Design review of a minibinder against Kosmotoga Mini-ribonuclease 3

The starting design was a helical minibinder of 93 residues that laid its first helix against a helical, largely basic patch of Mini-ribonuclease 3 from Kosmotoga. All structures and binding effects here were computed, not measured, and may be mistaken.

Target sequence: MSRLLTVDYDVDEFSTDTLSYIGDAVYELFFRLRTLKEAKRRTGYQHELLTKLVNARGQSRALEFIDKLLTIEDRRVINRGYNSKGAKKRGNDIDYRRATALEALIGYLYVKGDFAHLEEILSKVMASVSTR

Starting binder sequence: SESEEERKQRKKLRKLDYLASMIFAYQPPKPGVDPEKAKKAKKEFEAAIKELKELFESGELTEEDFKQLEDEEYEPGFAEMVKKKVEEYLKSQ

Structure prediction before any mutation:
């Protein structure tokens, strides 16, 4: 964990695209690791969960489930990602914009080192898909 | 490579982006939101307005800076929405 984070970074130096790039990797890794435990319980369940969690529509829907957990700082990062010019260039505008926004938040929290809040957010996302 | 003047401008725009996006993001508390979280959000919103106002009054940030930020990072209308939100808040005080 500590080797993947430098405490000297000012996270606000980074563009939405950079944070989203990092967030994509963090999101993927978190759920691959968490679904190892679920894979032991049901054949095919891990693959089913990952498919729902990692596509743009899944990430877009996840944003609604975490709404009450968001601080004003989280909303700042999400809105910056959603309204960025980079977010407009992706396919389905709404789902891709919201997916970019979620990834930017995940990247932001990771680079900032707010792992407690990061884990809170990601765990809520996981719980929202597991009830389906 | 980046000149010293370009580096100073980039740093100013990141500061403006932080403050403006914080002001933009603020929403009145929704039902079910933790009261302490709502109180903190309002305090951070008010702090962002205060700092933005001070930077504009000192001349450290200018309308040209705001236009450059909007043109580079946002859809048209962002700067106007932030300014309207600041004006509405200040009138309510």
């Amino acid at each position: 964990m500590s080797r993947l984070l430098t405490v000297d970074y000012d996270v606000d130096e980074f563009s939405t695209d950079t944070l989203s790039y990092i967030g994509d990797a963090v999101y993927e890794l978190f759920f691959r690791l968490r679904t190892l435990k679920e894979a032991k319980r049901r054949t095919g369940y891990q693959h089913e969960l990952l498919t729902k969690l990692v596509n743009a529509r899944g990430q877009s829907r996840a944003l609604e489930f975490i709404d009450k957990l968001l601080t004003i700082e989280d909303r700042r990062v999400i809105n910056r990602g959603y309204n960025s010019k980079g977010a407009k260039k992706r396919g389905n505008d709404i789902d891709y914009r919201r997916a970019t926004a979620l990834e930017a938040l995940i990247g932001y929290l990771y680079v900032k080192g707010d792992f407690a809040h990061l884990e809170e957010i990601l765990s809520k996302v996981m719980a929202s898909v597991s009830t389906r | 490579s980046e000149s010293e003047e370009e580096r100073k401008q980039r740093k100013k725009l990141r500061k403006l982006d932080y403050l403006a996006s914080m002001i933009f993001a603020y929403q009145p508390p929704k039902p079910g939101v933790d009261p302490e979280k709502a109180k903190k959000a309002k305090k951070e919103f008010e702090a962002a307005i205060k700092e933005l106002k001070e930077l504009f009054e000192s001349g450290e940030l200018t309308e040209e800076d705001f236009k450059q930020l909007e043109d580079e990072e946002y859809e048209p209308g962002f700067a106007e929405m932030v300014k309207k939100k600041v004006e509405e808040y200040l009138k309510s005080q």

Along that helix, binder Y18, S21, M22 and A25 gathered around target R76, while binder D17 formed a salt bridge with target R80. From the second helix, A41 and E44 rested on target I72. Farther along the binder, D71, Y74 and E75 reached target K85, R80 and K88, respectively. Each variant was made from and compared with the best design so far, called the parent.

The first variant combined S21W and Q27E. Binder S21 had lain against target R76 and hydrogen-bonded to it, while Q27 had grazed target R75. Predicted affinity fell, and the binder could not be placed with confidence. Tryptophan may have been too bulky for the site, but its effect could not be separated from that of the added charge.

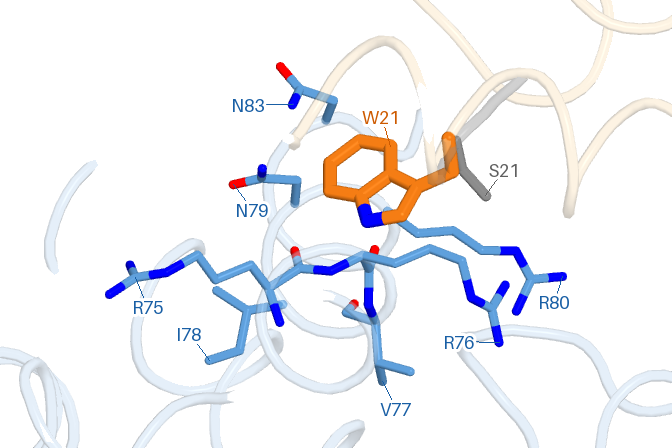
S21W overlaid on the parent's pose near target R76, N79 and R80, with the old side chain gray, the new one orange and target residues blue. In every panel, a dashed line is a polar contact in that particular model; the text goes by what most predictions agree on, which may be fewer bonds.

Y18L replaced a first-helix tyrosine that had rested against target E73 and R76. The variant was a poorer predicted binder, with no reliable docking position. Leucine lacks both the flat ring and the hydroxyl that probably suited these two charged neighbors.

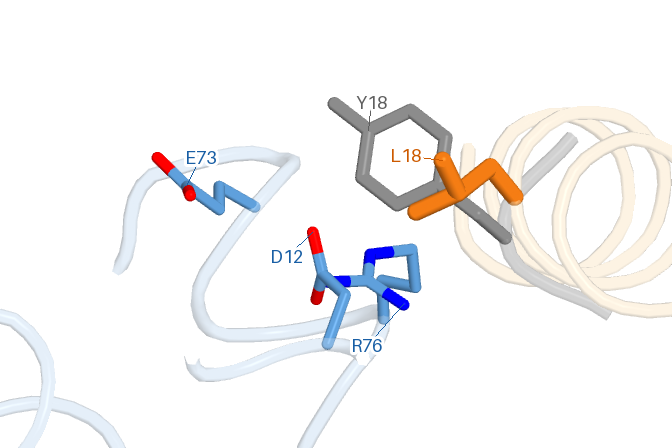
Y18L beside target D12, E73 and R76.

R14D reversed the charge of a first-helix arginine that had touched target E13 and sat close to the similarly charged target R80. Predicted affinity dropped, and the pose became uncertain. Any relief of repulsion near R80 was perhaps outweighed by bringing an acid up to E13.

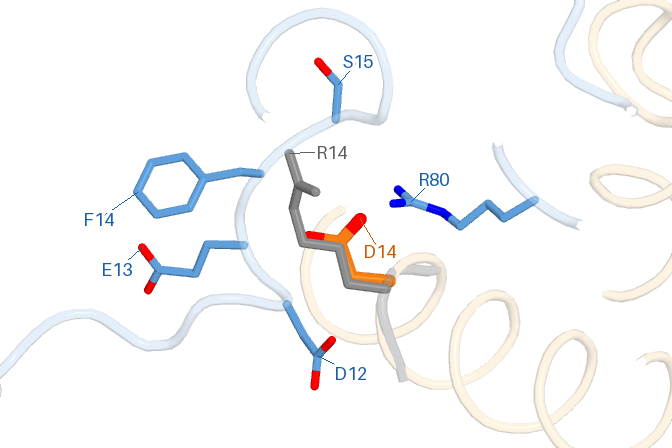
R14D laid onto the parent's pose, with target D12, E13 and R80.

S21E put an acid in place of the serine that had hydrogen-bonded to target R76. This was a far poorer predicted binder, and no dependable complex emerged. Although glutamate can pair with arginine, its length may have been hard to accommodate in the middle of the interface.

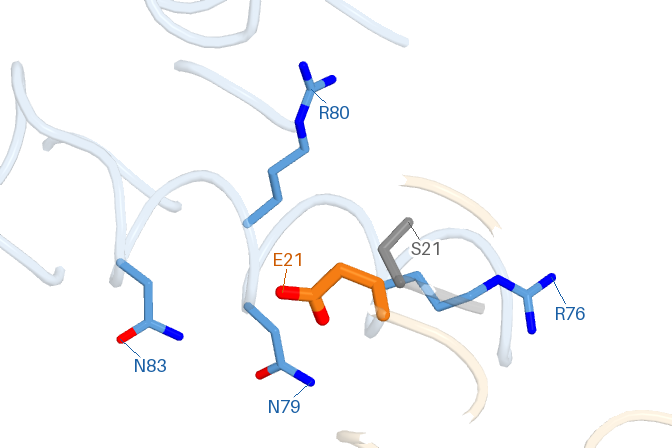
S21E among target R76, N79, R80 and N83.

E75R changed a binder loop glutamate that had leaned on target K88. Predicted affinity fell sharply. The new contacts could not be established, but repulsion between the arginine and that lysine was a plausible cause.

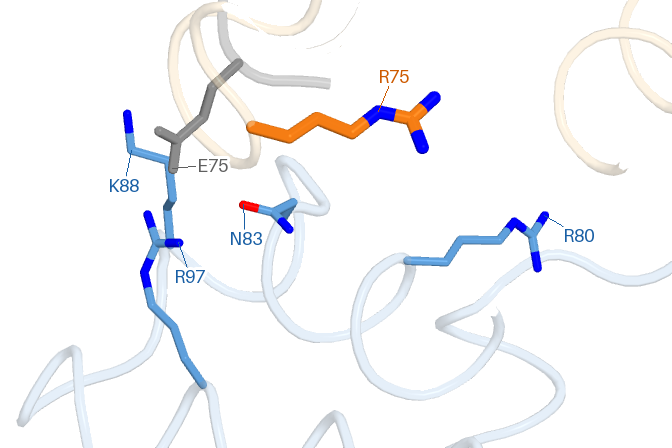
E75R superimposed on the parent's pose, with target R80, N83, K88 and R97.

A41F enlarged a second-helix alanine that had touched target I72. Predicted affinity was essentially unchanged, and the parent was kept. The phenylalanine reached target T71 as well as I72, suggesting that there was room for a ring but little to gain from one.

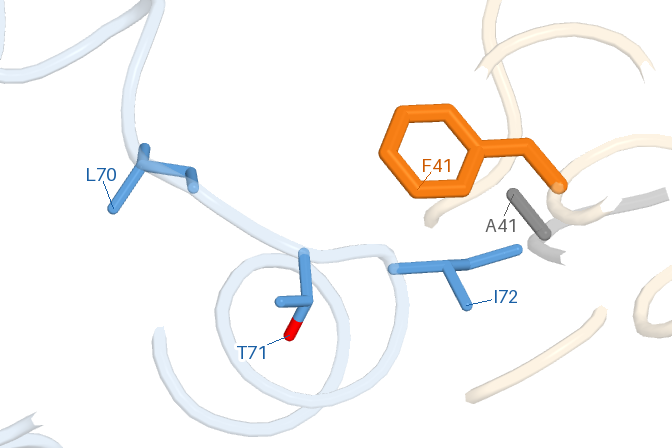
A41F next to target L70, T71 and I72.

E72R and Y74I were made together. Binder E72, in the third helix, had brushed target K85, and Y74, in the following loop, had lain against target R80. The pair gave a much poorer predicted binder without a settled pose. A positive charge near K85, loss of the aromatic ring, or both could have been responsible.

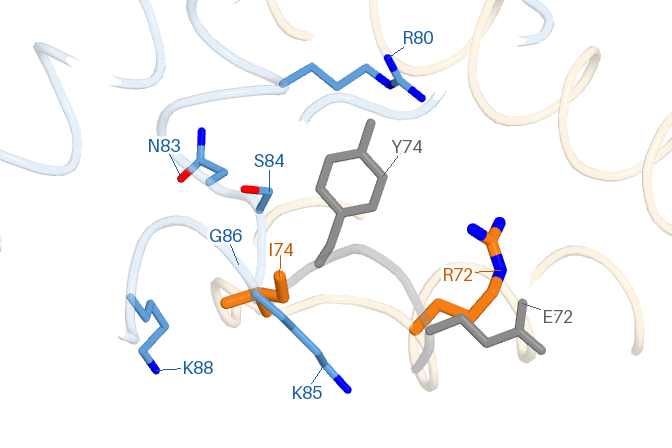
Y74I and E72R overlaid on the parent's pose, near target R80, N83, S84 and K85.

Y18Q exchanged the tyrosine lying on target E73 and R76 for a flexible amide. Predicted affinity declined, and the binder's placement was unclear. Since neither leucine nor glutamine could stand in for tyrosine, the site seemed to need more than hydrophobicity or polarity alone.

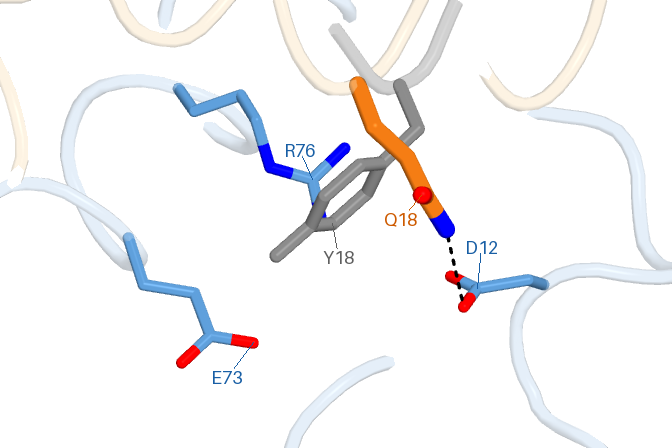
Y18Q with target D12, E73 and R76.

R14E placed glutamate where arginine had met target E13, close to target R80. The variant was a far poorer predicted binder and had no trustworthy pose. As with aspartate, the acidic target pair D12 and E13 may have disfavored another negative charge.

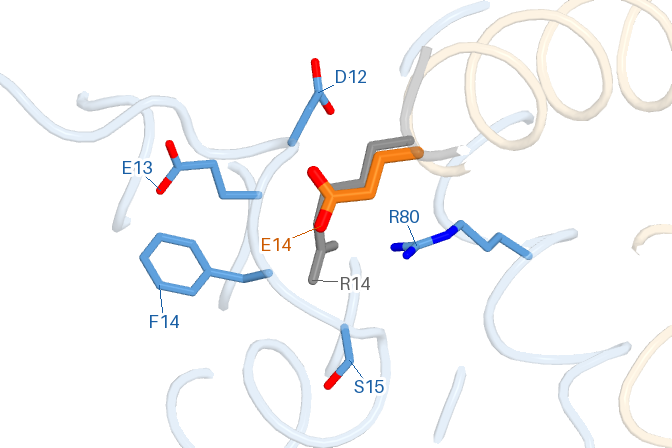
R14E set onto the parent's pose, beside target D12, E13 and R80.

V33I altered a binder loop valine that had made no lasting contact with the target. Predicted affinity stayed about level, so the mutation was not retained. Isoleucine did not engage the target either, which probably explained the neutral result.

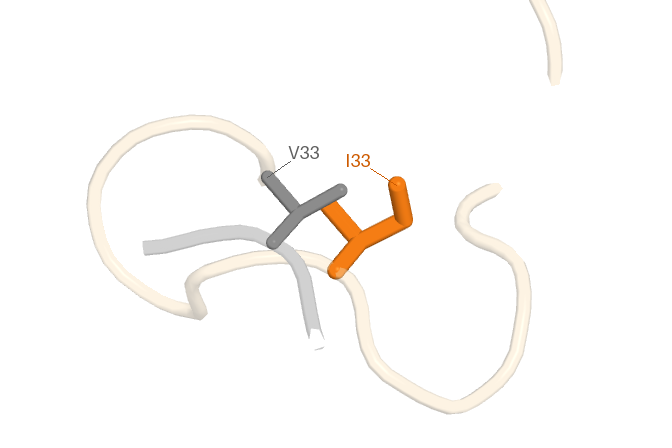
V33I, with no target residue near enough to be drawn.

S21Q replaced the serine at target R76 with a long, neutral amide. Predicted affinity fell steeply, leaving no well-defined complex. Glutamine resembles glutamate in size, so their shared outcome pointed toward a problem of fit more than of charge.

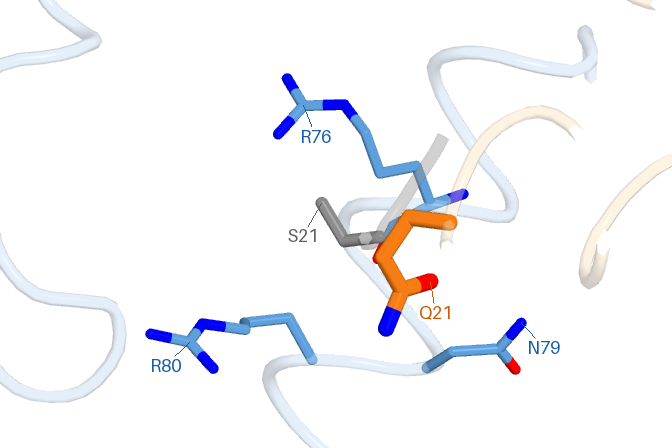
S21Q near target R76, N79 and R80.

R14M removed the charge from the arginine next to target E13 and R80 while keeping a long side chain. It made a much poorer predicted binder whose position was unresolved. Taken with the two acids, this suggested that arginine's positive tip was useful near E13, despite the nearby R80.

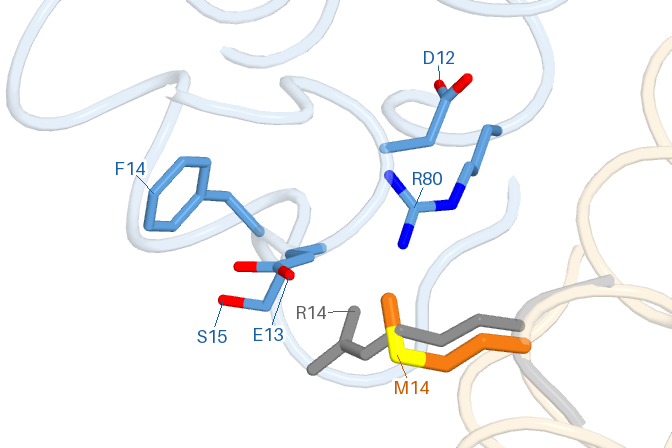
R14M overlaid on the parent's pose, with target D12, E13 and R80.

M22I changed a first-helix methionine that had spanned target I72, E73 and R76. The fall in predicted affinity was large, and no contacts could be assigned reliably. Isoleucine is shorter and branches near the backbone, so it probably could not follow this surface as flexible methionine had.

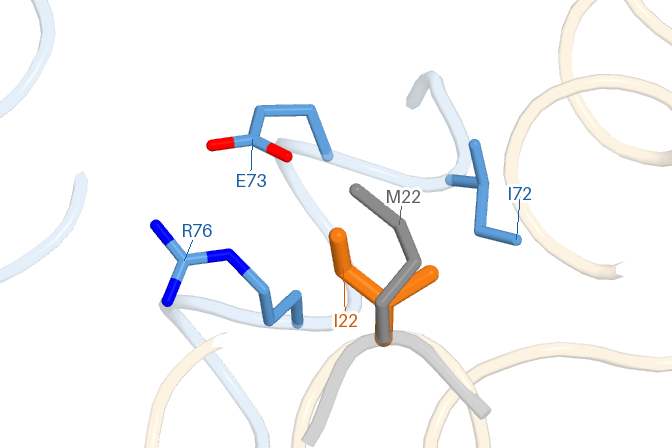
M22I laid onto the parent's pose, against target I72, E73 and R76.

S21N put a short amide in place of the serine hydrogen-bonded to target R76. Predicted affinity rose, and this variant became the parent. Asparagine gave up that hydrogen bond but nestled against both R76 and R80 of the target, while binder Y74 lost its contact with R80. One methylene shorter than glutamine, it may have bridged the site without crowding it.

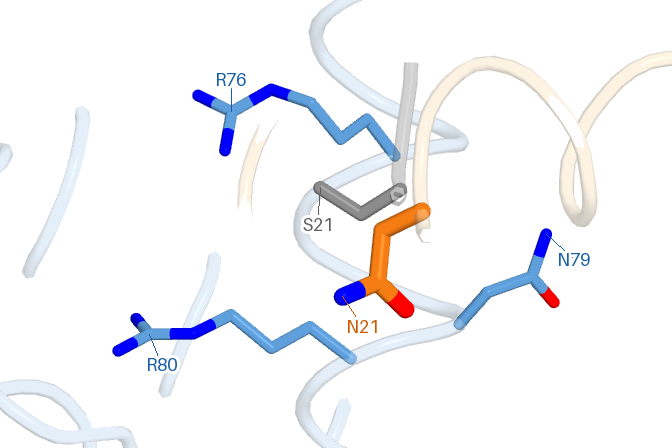
S21N among target R76, N79 and R80.

N21T was then paired with K37I. Binder N21 had touched target R76 and R80, and K37, in the second helix, had hydrogen-bonded to the backbone of target K68. The result was a far poorer predicted binder. Threonine kept only the R76 contact, isoleucine merely skimmed target L70, and binder Y74 returned to R80. Either the shorter reach at position 21 or the lost backbone bond could have mattered.

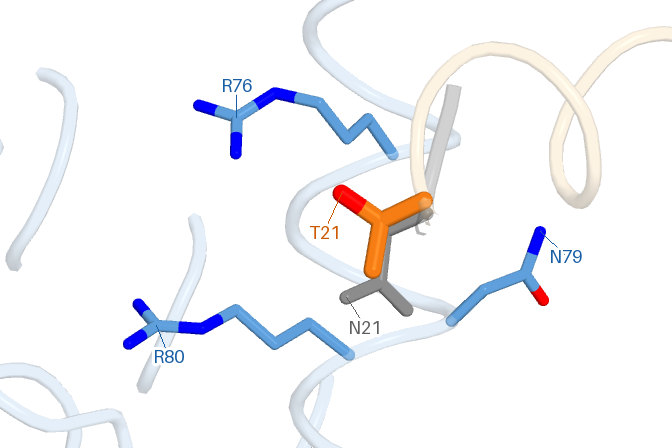
N21T beside target R76, N79 and R80.

Y26V shrank a loop tyrosine just past the first helix that, in this parent, had made only glancing contact with target I72. The variant was a far better predicted binder and was carried forward, with S21N still in place. Valine itself had no persistent target contact, but binder N21 gained hydrogen bonds to target N79 and the backbone of target R80, and binder A25 met target I72. Removing the bulky ring may have let the helix seat more closely.

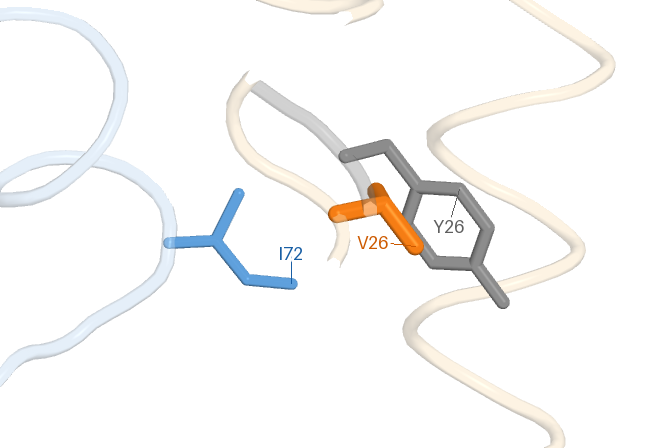
Y26V with target I72.

D17V replaced the first-helix aspartate that had formed a salt bridge with target R80. Predicted affinity dropped heavily, and no convincing pose remained. Valine cannot pair with arginine, making loss of the bridge the likely reason.

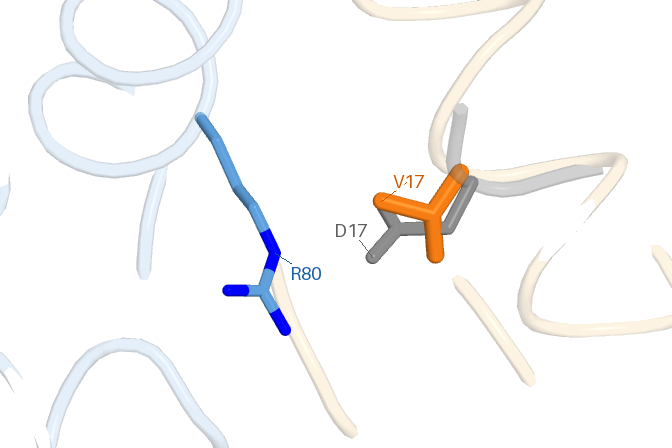
D17V superimposed on the parent's pose, next to target R80.

F24L and E44A trimmed two side chains, a first-helix phenylalanine that had rested on target N79 and a second-helix glutamate that had rested on target I72. This was a better predicted binder, and both mutations were kept. L24 only grazed target N79 and N83, and A44 had just a light contact with I72. Elsewhere, binder Y18 regained its packing on target E73, K37 recovered its bond to the target K68 backbone, and Y74 met target S84. Binder N21 and A25 lost their contacts with target R76 and I72, respectively, and Q27 lost a hydrogen bond to target R75. The interface appeared to have shifted, but these mixed changes did not clearly explain the gain, and neither mutation could be credited alone.

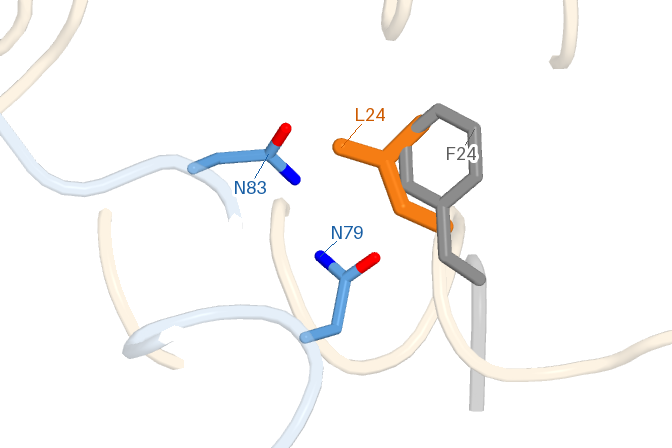
F24L near target N79 and N83.

E72D and E75Y shortened the binder glutamate that had brushed target K85 and put a ring in place of the one lying against target K88. Predicted affinity fell a long way, and the binding arrangement was indeterminate. Losing the acid near K88 would fit the E75R result, although E72D might also have contributed.

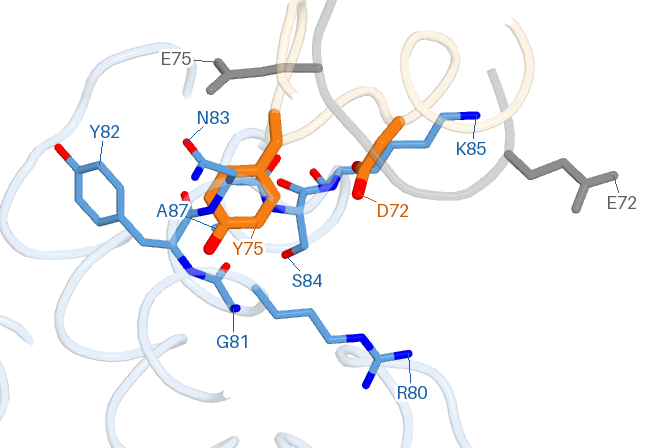
E75Y and E72D overlaid on the parent's pose, with target N83, S84 and K85.

The best design overall carried S21N, F24L, Y26V and E44A. It was a far better predicted binder than the start, and its interface was modelled with confidence.

Final binder sequence: SESEEERKQRKKLRKLDYLANMILAVQPPKPGVDPEKAKKAKKAFEAAIKELKELFESGELTEEDFKQLEDEEYEPGFAEMVKKKVEEYLKSQ

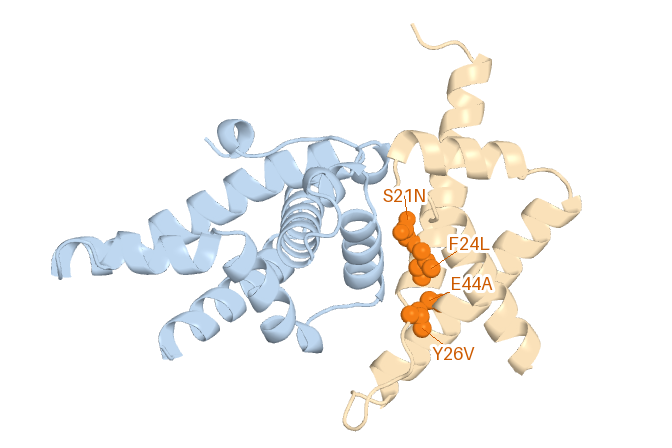
The whole final complex, with the target pale blue, the binder pale orange and side chains that differ from the start as orange spheres.

For this target, the predictions favored a first helix closely matched to a charged surface. On the binder, that meant arginine at 14 against target E13, aspartate at 17 paired with target R80, and flexible methionine at 22 across target I72 and R76. Tyrosine was preferred at 18, where in the final model it covered target E73 and R76 and hydrogen-bonded to E73. At 21 the best residue tried was asparagine, which ended up hydrogen-bonded to target N79 and the R80 backbone.

Around this core, the predictions favored a smaller side chain at binder position 26, where valine lay against target I72 in the final model, and the smaller L24 and A44 as a pair. They also favored an acid at 75 beside target K88. Binder K37, at the target K68 backbone, and Y74, finally on target N83 and S84, looked worth keeping, though each was changed only alongside another mutation. Binder D71 and E73 made backbone hydrogen bonds with target K85 and were never varied. Added bulk at 33 or 41 brought no clear benefit. The changes to avoid, on predicted affinity, were long or bulky side chains at 21, isoleucine at 22, loss of the tyrosine at 18, and removal or reversal of the binder's charges at 14, 17 and 75.